The starting design is an 84-residue minibinder against a bacterial plasmid stabilization system protein.

Target sequence: MTNLNENINYTVVISIDAGEFFESASATLQKKLNRCFERLKINPRNHPNIKSLKGELSGYYRYRVGDYRVIYEINDDLKLVTIIFIAYRSKVYE

Starting binder sequence: MPRERDRPRIILDDPPSPGEPTITVPVLIDDPRRPRPPVPVLITIPPMREIQTRRATVTIDGRTFRVTFRDSNGFIIFGIERIR

Folding the sequences together gives this model.
Amino acid sequence: MTNLNENINYTVVISIDAGEFFESASATLQKKLNRCFERLKINPRNHPNIKSLKGELSGYYRYRVGDYRVIYEINDDLKLVTIIFIAYRSKVYE
Amino acid sequence: MPRERDRPRIILDDPPSPGEPTITVPVLIDDPRRPRPPVPVLITIPPMREIQTRRATVTIDGRTFRVTFRDSNGFIIFGIERIR
């Protein structure tokens, strides 16, 4: 009911690849991605849809949006979240 | 270690007019040709407007990058291209 994390503000910037995906998405998916981006501005680490990636993607995070994954990195010194790409789950898993 | 002589040099294609409000956009510049840590750069531009693209040329240690910004639904989309 109430969103309580308004005290934490990161800047979210989106790579051109992720931006093109966002712009071509359906209105319904865009709304879900908007909610993702707004959540990441508040807290890019603590949410059920967020997972820290391992292995070759160590240092990146993913946020699950339906069948898609939003891949991003965090720079705490700059308070910056960079959205690297958005892809269907099968392309992220392997 | 970072030093003063390694500071990025930033030139805006369209610098703000005197007294015009500005926004500062942090970006991490990742050079696709070199396995080095990305370089944090703070780029101060005029506010993004509905259809405008803002461009900056950033020089880091002799390497030159074109950084572009545009607005999409209130979010800043950035592109980085190494040009030198």

Every structure and binding outcome described here is a computational prediction, not a measurement.

The binder's sixth strand pairs with a target strand, with backbone hydrogen bonds from binder Ile76 and Phe78 to target Ile14. Nearby, binder Phe75, Ile77, Arg70, Ser72 and Asn73 meet the target's helices. A separate patch of binder Pro26, Leu28 and Pro40 covers target Leu78 and Leu80.

Q: Binder Phe78 rests against target Val13, Ile14, Ser15 and Thr82. What happens to binding if we change phenylalanine 78 to isoleucine?

A: Predicted binding decreases, and no reliable bound arrangement emerges. The design may depend on the ring's broad contact at this stage, and Phe78 stays.

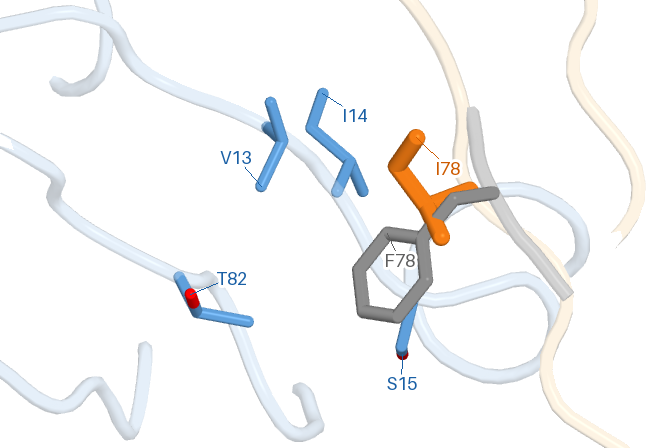
Phenylalanine 78 (gray) to isoleucine (orange), with target Val13, Ile14, Ser15 and Thr82 in blue. The close-ups each come from a single predicted structure, whose polar contacts are dashed; the description keeps to bonds found in a majority of the models.

Q: Binder Leu28, on the second strand, touches target Leu80. Does changing leucine 28 to phenylalanine enhance affinity over the running best?

A: No, predicted affinity is diminished. The binder's placement becomes uncertain, perhaps because a rigid ring is too bulky for this patch. Leu28 stays.

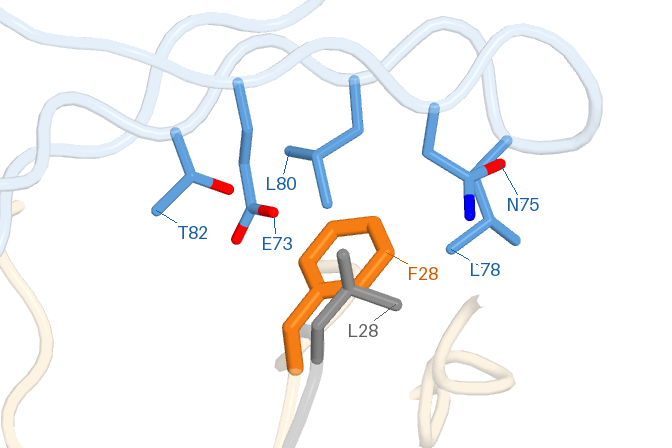
Leucine 28 to phenylalanine, overlaid on the earlier pose near target Asn75, Leu78 and Leu80.

Q: Binder Phe75 lies between target Ile14 and the helix bearing Asn34, Phe37 and Glu38. Weaker or stronger: the binder with phenylalanine 75 to valine?

A: Weaker, by prediction, with no dependable docking. Valine is probably too short to span strand and helix, and the edit is dropped.

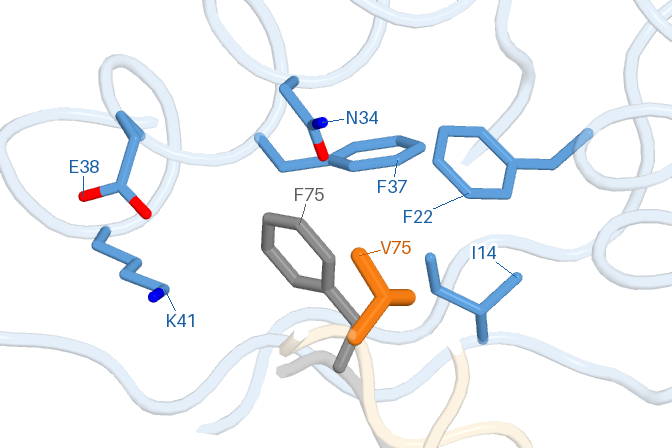
Phenylalanine 75 to valine, among target Ile14, Asn34, Phe37 and Glu38.

Q: Binder Asp30 sits in a loop with no lasting target contact. How does aspartate 30 to arginine alter the interaction?

A: The predicted interaction is greatly enhanced. Arg30 forms a salt bridge with target Glu73, so a long, positive side chain apparently reaches a charge that aspartate could only repel. This candidate becomes the running best.

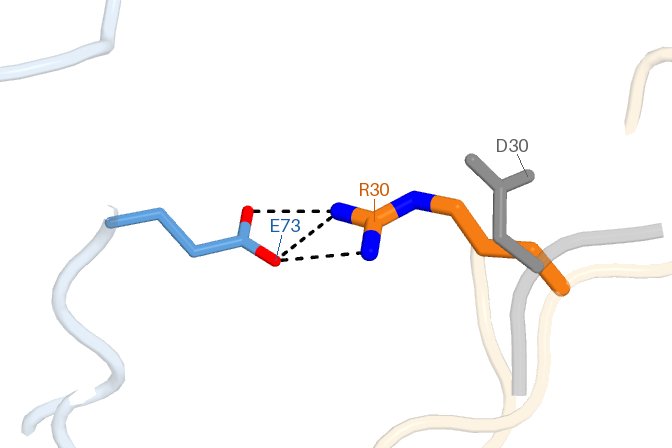
Aspartate 30 to arginine, with target Glu73.

Q: Besides its ring contacts, binder Phe78 makes backbone hydrogen bonds with target Ile14 and Ile16. What happens if we change phenylalanine 78 to proline?

A: Predicted binding decreases sharply, and the binder cannot be placed reliably. Proline lacks an amide hydrogen and restricts the backbone, which likely disrupts strand pairing. The edit is dropped.

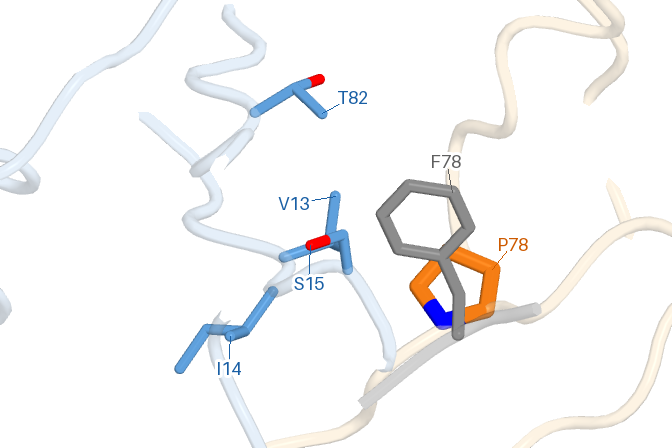
Phenylalanine 78 to proline, overlaid on the earlier pose beside target Val13, Ile14, Ser15 and Thr82.

Q: Binder Arg70, on the fifth strand, forms a salt bridge with target Glu23. Does arginine 70 to lysine enhance affinity?

A: No, computed affinity is greatly diminished, so Arg70 stays. Lysine keeps the salt bridge, leaving the loss unexplained by the contacts. Arginine's broader hydrogen-bonding group may hold the carboxylate better.

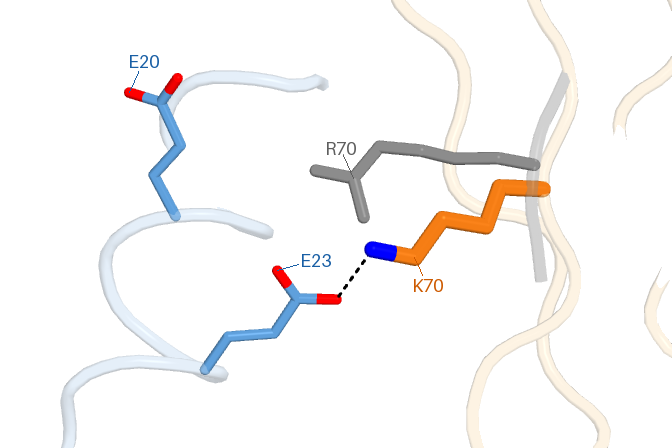
Arginine 70 to lysine, with target Glu20 and Glu23.

Q: Binder Phe78 covers target Val13 through Ser15, plus Thr82. Weaker or stronger: the binder with phenylalanine 78 to threonine?

A: Much weaker in the prediction, so the edit is dropped. The backbone bonds survive and binder Leu28 gains target Asn75, but threonine packs only against target Val13. Its hydroxyl may be poorly suited to that nonpolar neighbor.

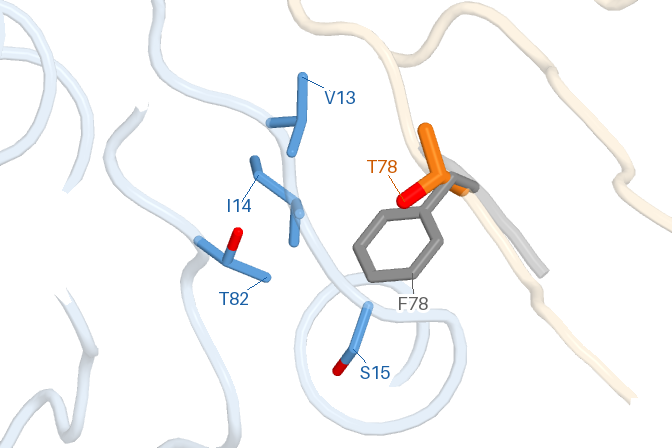
Phenylalanine 78 to threonine, beside target Val13, Ile14, Ser15 and Thr82.

Q: Binder Ile77 nestles against target Ile16 and Gly19. How does isoleucine 77 to asparagine alter the interaction?

A: The modelled interaction is greatly diminished, with no trustworthy bound position. Glycine leaves room on the helix for a nonpolar side chain, and a polar amide probably pays to shed its water there. Ile77 stays.

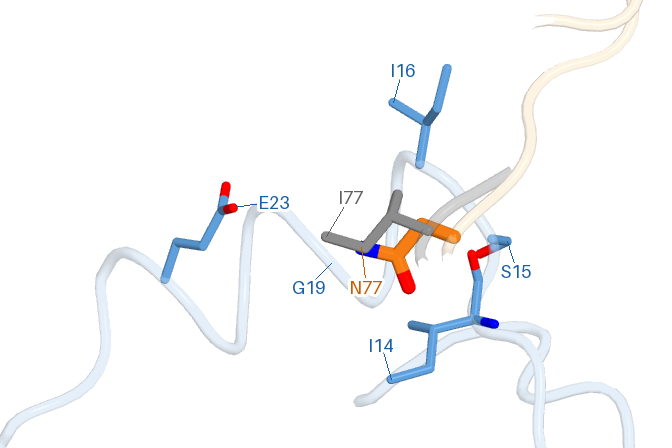
Isoleucine 77 to asparagine, overlaid on the earlier pose near target Ile14, Ile16 and Gly19.

Q: Binder Asn73, in a loop, touches target Phe22. What happens if we change asparagine 73 to leucine?

A: Predicted binding increases. Leu73 keeps that contact, and binder Phe75 now also meets Phe22, suggesting a better hydrophobic cluster around the target's ring. Leu73 joins Arg30 in the running best.

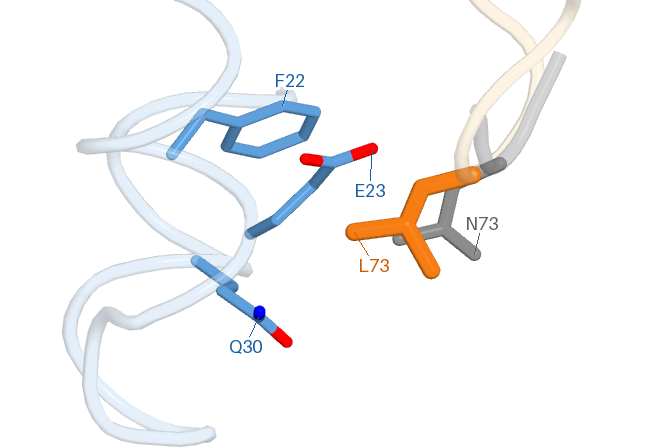
Asparagine 73 to leucine, with target Phe22, Glu23 and Gln30.

Q: Binder Arg30 pairs with target Glu73, and binder Ser72 hydrogen-bonds to target Glu23. Do arginine 30 to asparagine and serine 72 to tyrosine together enhance affinity?

A: No, predicted affinity is diminished, and neither edit is kept. Tyr72 lies against target Phe22 and Glu23 and hydrogen-bonds to Gln30, but the earlier salt bridge and hydrogen bond are gone. Those losses may outweigh the gains, though the two edits' effects cannot be separated.

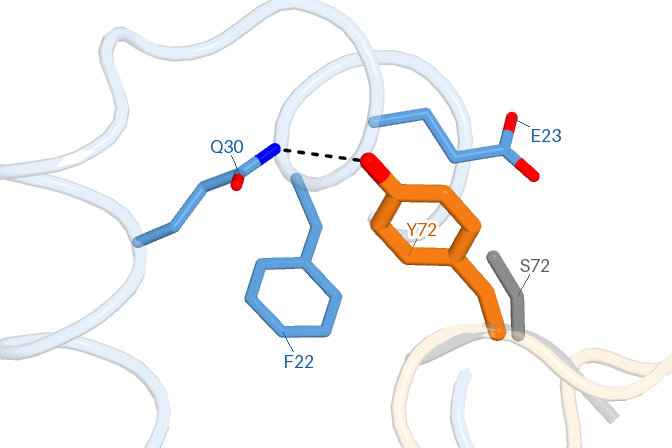
Serine 72 to tyrosine, with target Phe22, Glu23 and Gln30.

Q: Binder Leu28 now touches target Leu78 and Leu80, while binder Phe78 covers the target strand around Val13. Weaker or stronger: leucine 28 to phenylalanine combined with phenylalanine 78 to isoleucine?

A: Much weaker, as modelled, and without a reliable placement. Each edit was unfavorable alone, and the improved contacts elsewhere apparently cannot offset the pair. Both are dropped.

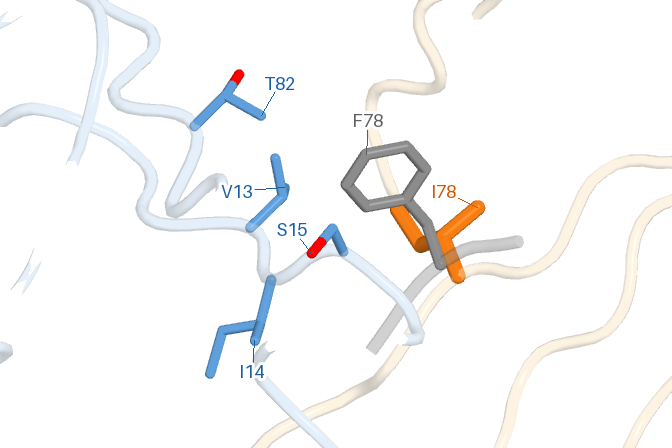
Phenylalanine 78 to isoleucine, beside target Val13, Ile14, Ser15 and Thr82.

Q: Binder Arg66, on the fifth strand, has no lasting target contact, whereas Phe78 both packs and hydrogen-bonds along the target strand. How do arginine 66 to glutamate and phenylalanine 78 to alanine alter the interaction?

A: The predicted interaction is diminished, and neither is kept. Ala78 retains only the backbone bond to target Ile14, while binder Leu28 gains target Asn75. Lost packing is a plausible cause, but the charge reversal may contribute.

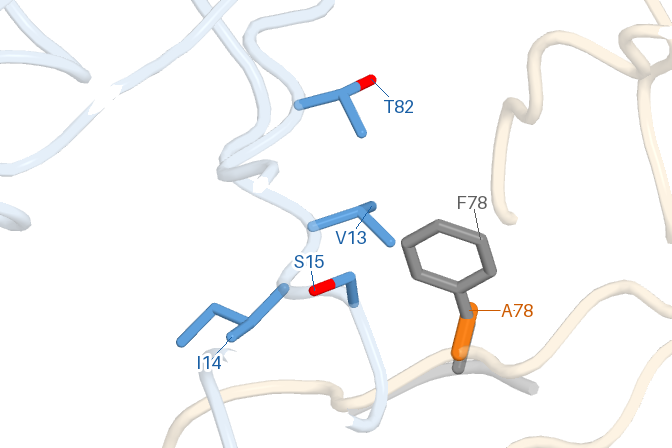
Phenylalanine 78 to alanine, beside target Val13, Ile14, Ser15 and Thr82.

Q: Binder Phe75 touches target Ile14, Phe22, Asn34, Phe37, Glu38 and Lys41, and binder Phe78 still covers the target strand. What happens with phenylalanine 75 to arginine plus phenylalanine 78 to valine?

A: Predicted binding stays about the same, and the running best stands. Arg75 keeps much of the packing, hydrogen-bonds to Asn34 and forms a salt bridge with Glu38, gains perhaps offset by the nearby positive Lys41. Val78 keeps target Val13 and the Ile14 backbone bond, and binder Leu28 gains target Asn75.

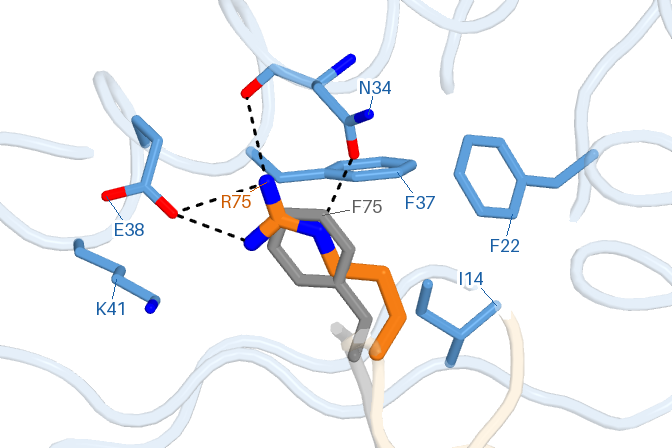
Phenylalanine 75 to arginine, among target Phe22, Asn34, Phe37, Glu38 and Lys41.

Q: Binder Phe78 reaches target Val13, Ile14, Ser15 and Thr82. Does phenylalanine 78 to valine alone enhance affinity?

A: No, predicted affinity is comparable, and the running best is unchanged. Valine again holds only Val13 and the Ile14 backbone bond. Binder Leu28 gains target Asn75, while binder Phe75 loses target Lys41. Valine resembles threonine in shape, so being nonpolar may be its advantage. Isoleucine's poorer results came in different sequence backgrounds, and the contacts do not explain them.

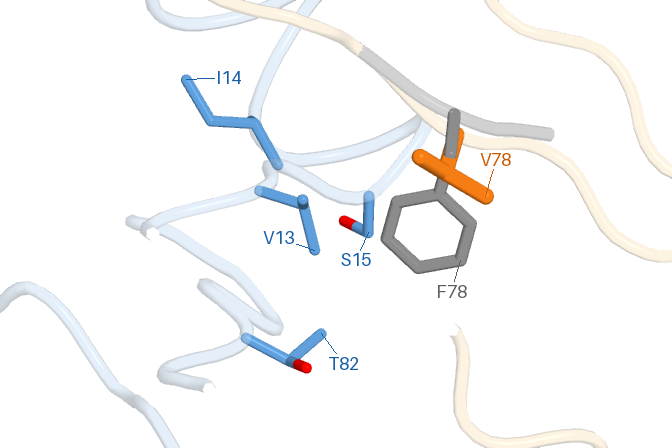
Phenylalanine 78 to valine, beside target Val13, Ile14, Ser15 and Thr82.

Q: Binder Ile51, on the fourth strand, makes no persistent target contact, while Phe78 lies along the target strand. Weaker or stronger: isoleucine 51 to glycine with phenylalanine 78 to valine?

A: Stronger, by prediction, and both edits enter the running best. Val78 and Leu28 make the same contacts as in the previous candidate. Since valine alone was neutral, Gly51 appears to make the difference, although it has no lasting target contact to explain why.

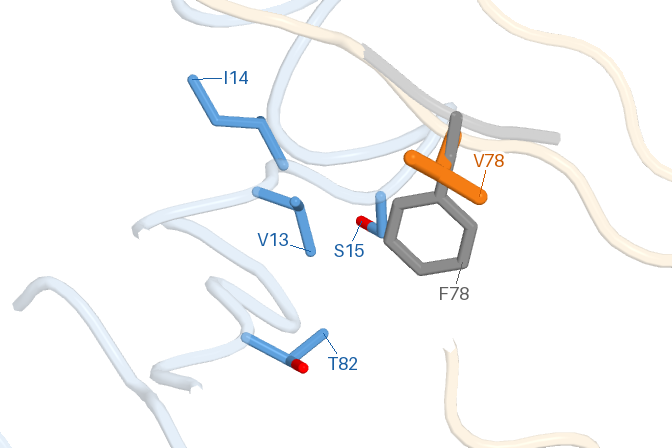
Phenylalanine 78 to valine, with target Val13, Ile14, Ser15 and Thr82.

Q: Binder Asp71, on the fifth strand, has no regular target partner, and binder Phe75 sits among target Ile14, Phe22, Asn34, Phe37 and Glu38. How do aspartate 71 to leucine and phenylalanine 75 to tryptophan alter the interaction?

A: The predicted interaction is enhanced, and both are kept. Trp75 adds target Val12 and Lys41 and hydrogen-bonds to Asn34, while Leu71 gains no partner. The larger ring plausibly fills the site better, but neither edit is tested alone.

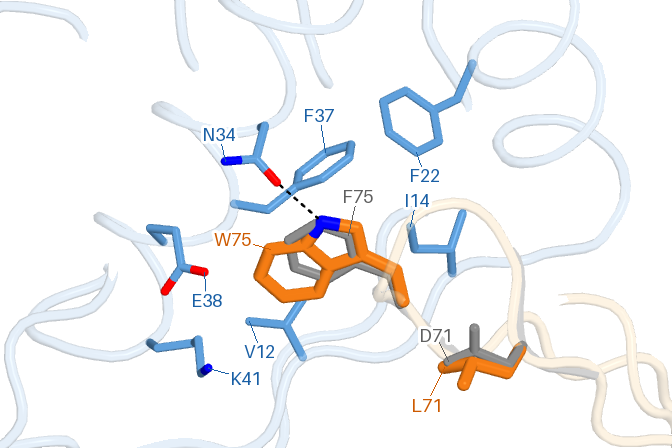
Phenylalanine 75 to tryptophan and aspartate 71 to leucine, with target Val12, Ile14, Phe22, Asn34, Phe37, Glu38 and Lys41.

The best design overall carries Arg30, Gly51, Leu71, Leu73, Trp75 and Val78. It is predicted to bind far better than the start, with a confidently modelled interface.

Final binder sequence: MPRERDRPRIILDDPPSPGEPTITVPVLIRDPRRPRPPVPVLITIPPMREGQTRRATVTIDGRTFRVTFRLSLGWIIVGIERIR

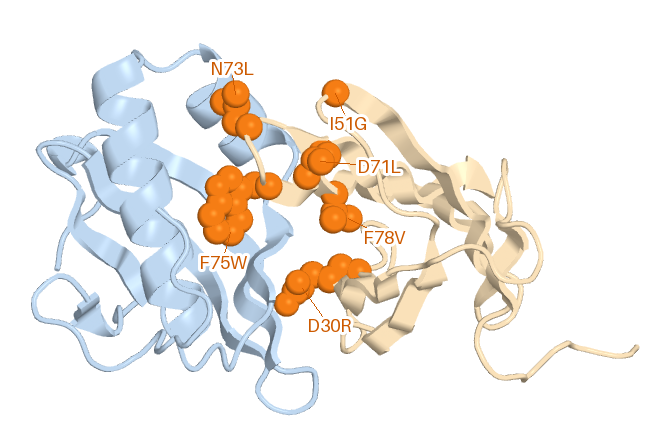
The final complex, with the target pale blue, the binder pale orange and side chains that differ from the start as orange spheres.

The predictions favor a binder that pairs its backbone with target Ile14 through positions 76 and 78 and surrounds that pairing with nonpolar contacts. This means isoleucine at 77, leucine at 73 against target Phe22, and a large side chain at 75, where the best design has tryptophan. Phenylalanine or valine serves at 78, while Pro26, Leu28 and Pro40 cover the target's two leucines. Arginines at 30 and 70 suit target Glu73 and Glu23 respectively, with binder Ser72 also bonding to Glu23.

The predictions disfavor proline, threonine or isoleucine at binder position 78, asparagine at 77, valine at 75 and phenylalanine at 28. They also disfavor lysine at 70, where keeping the positive charge is not enough.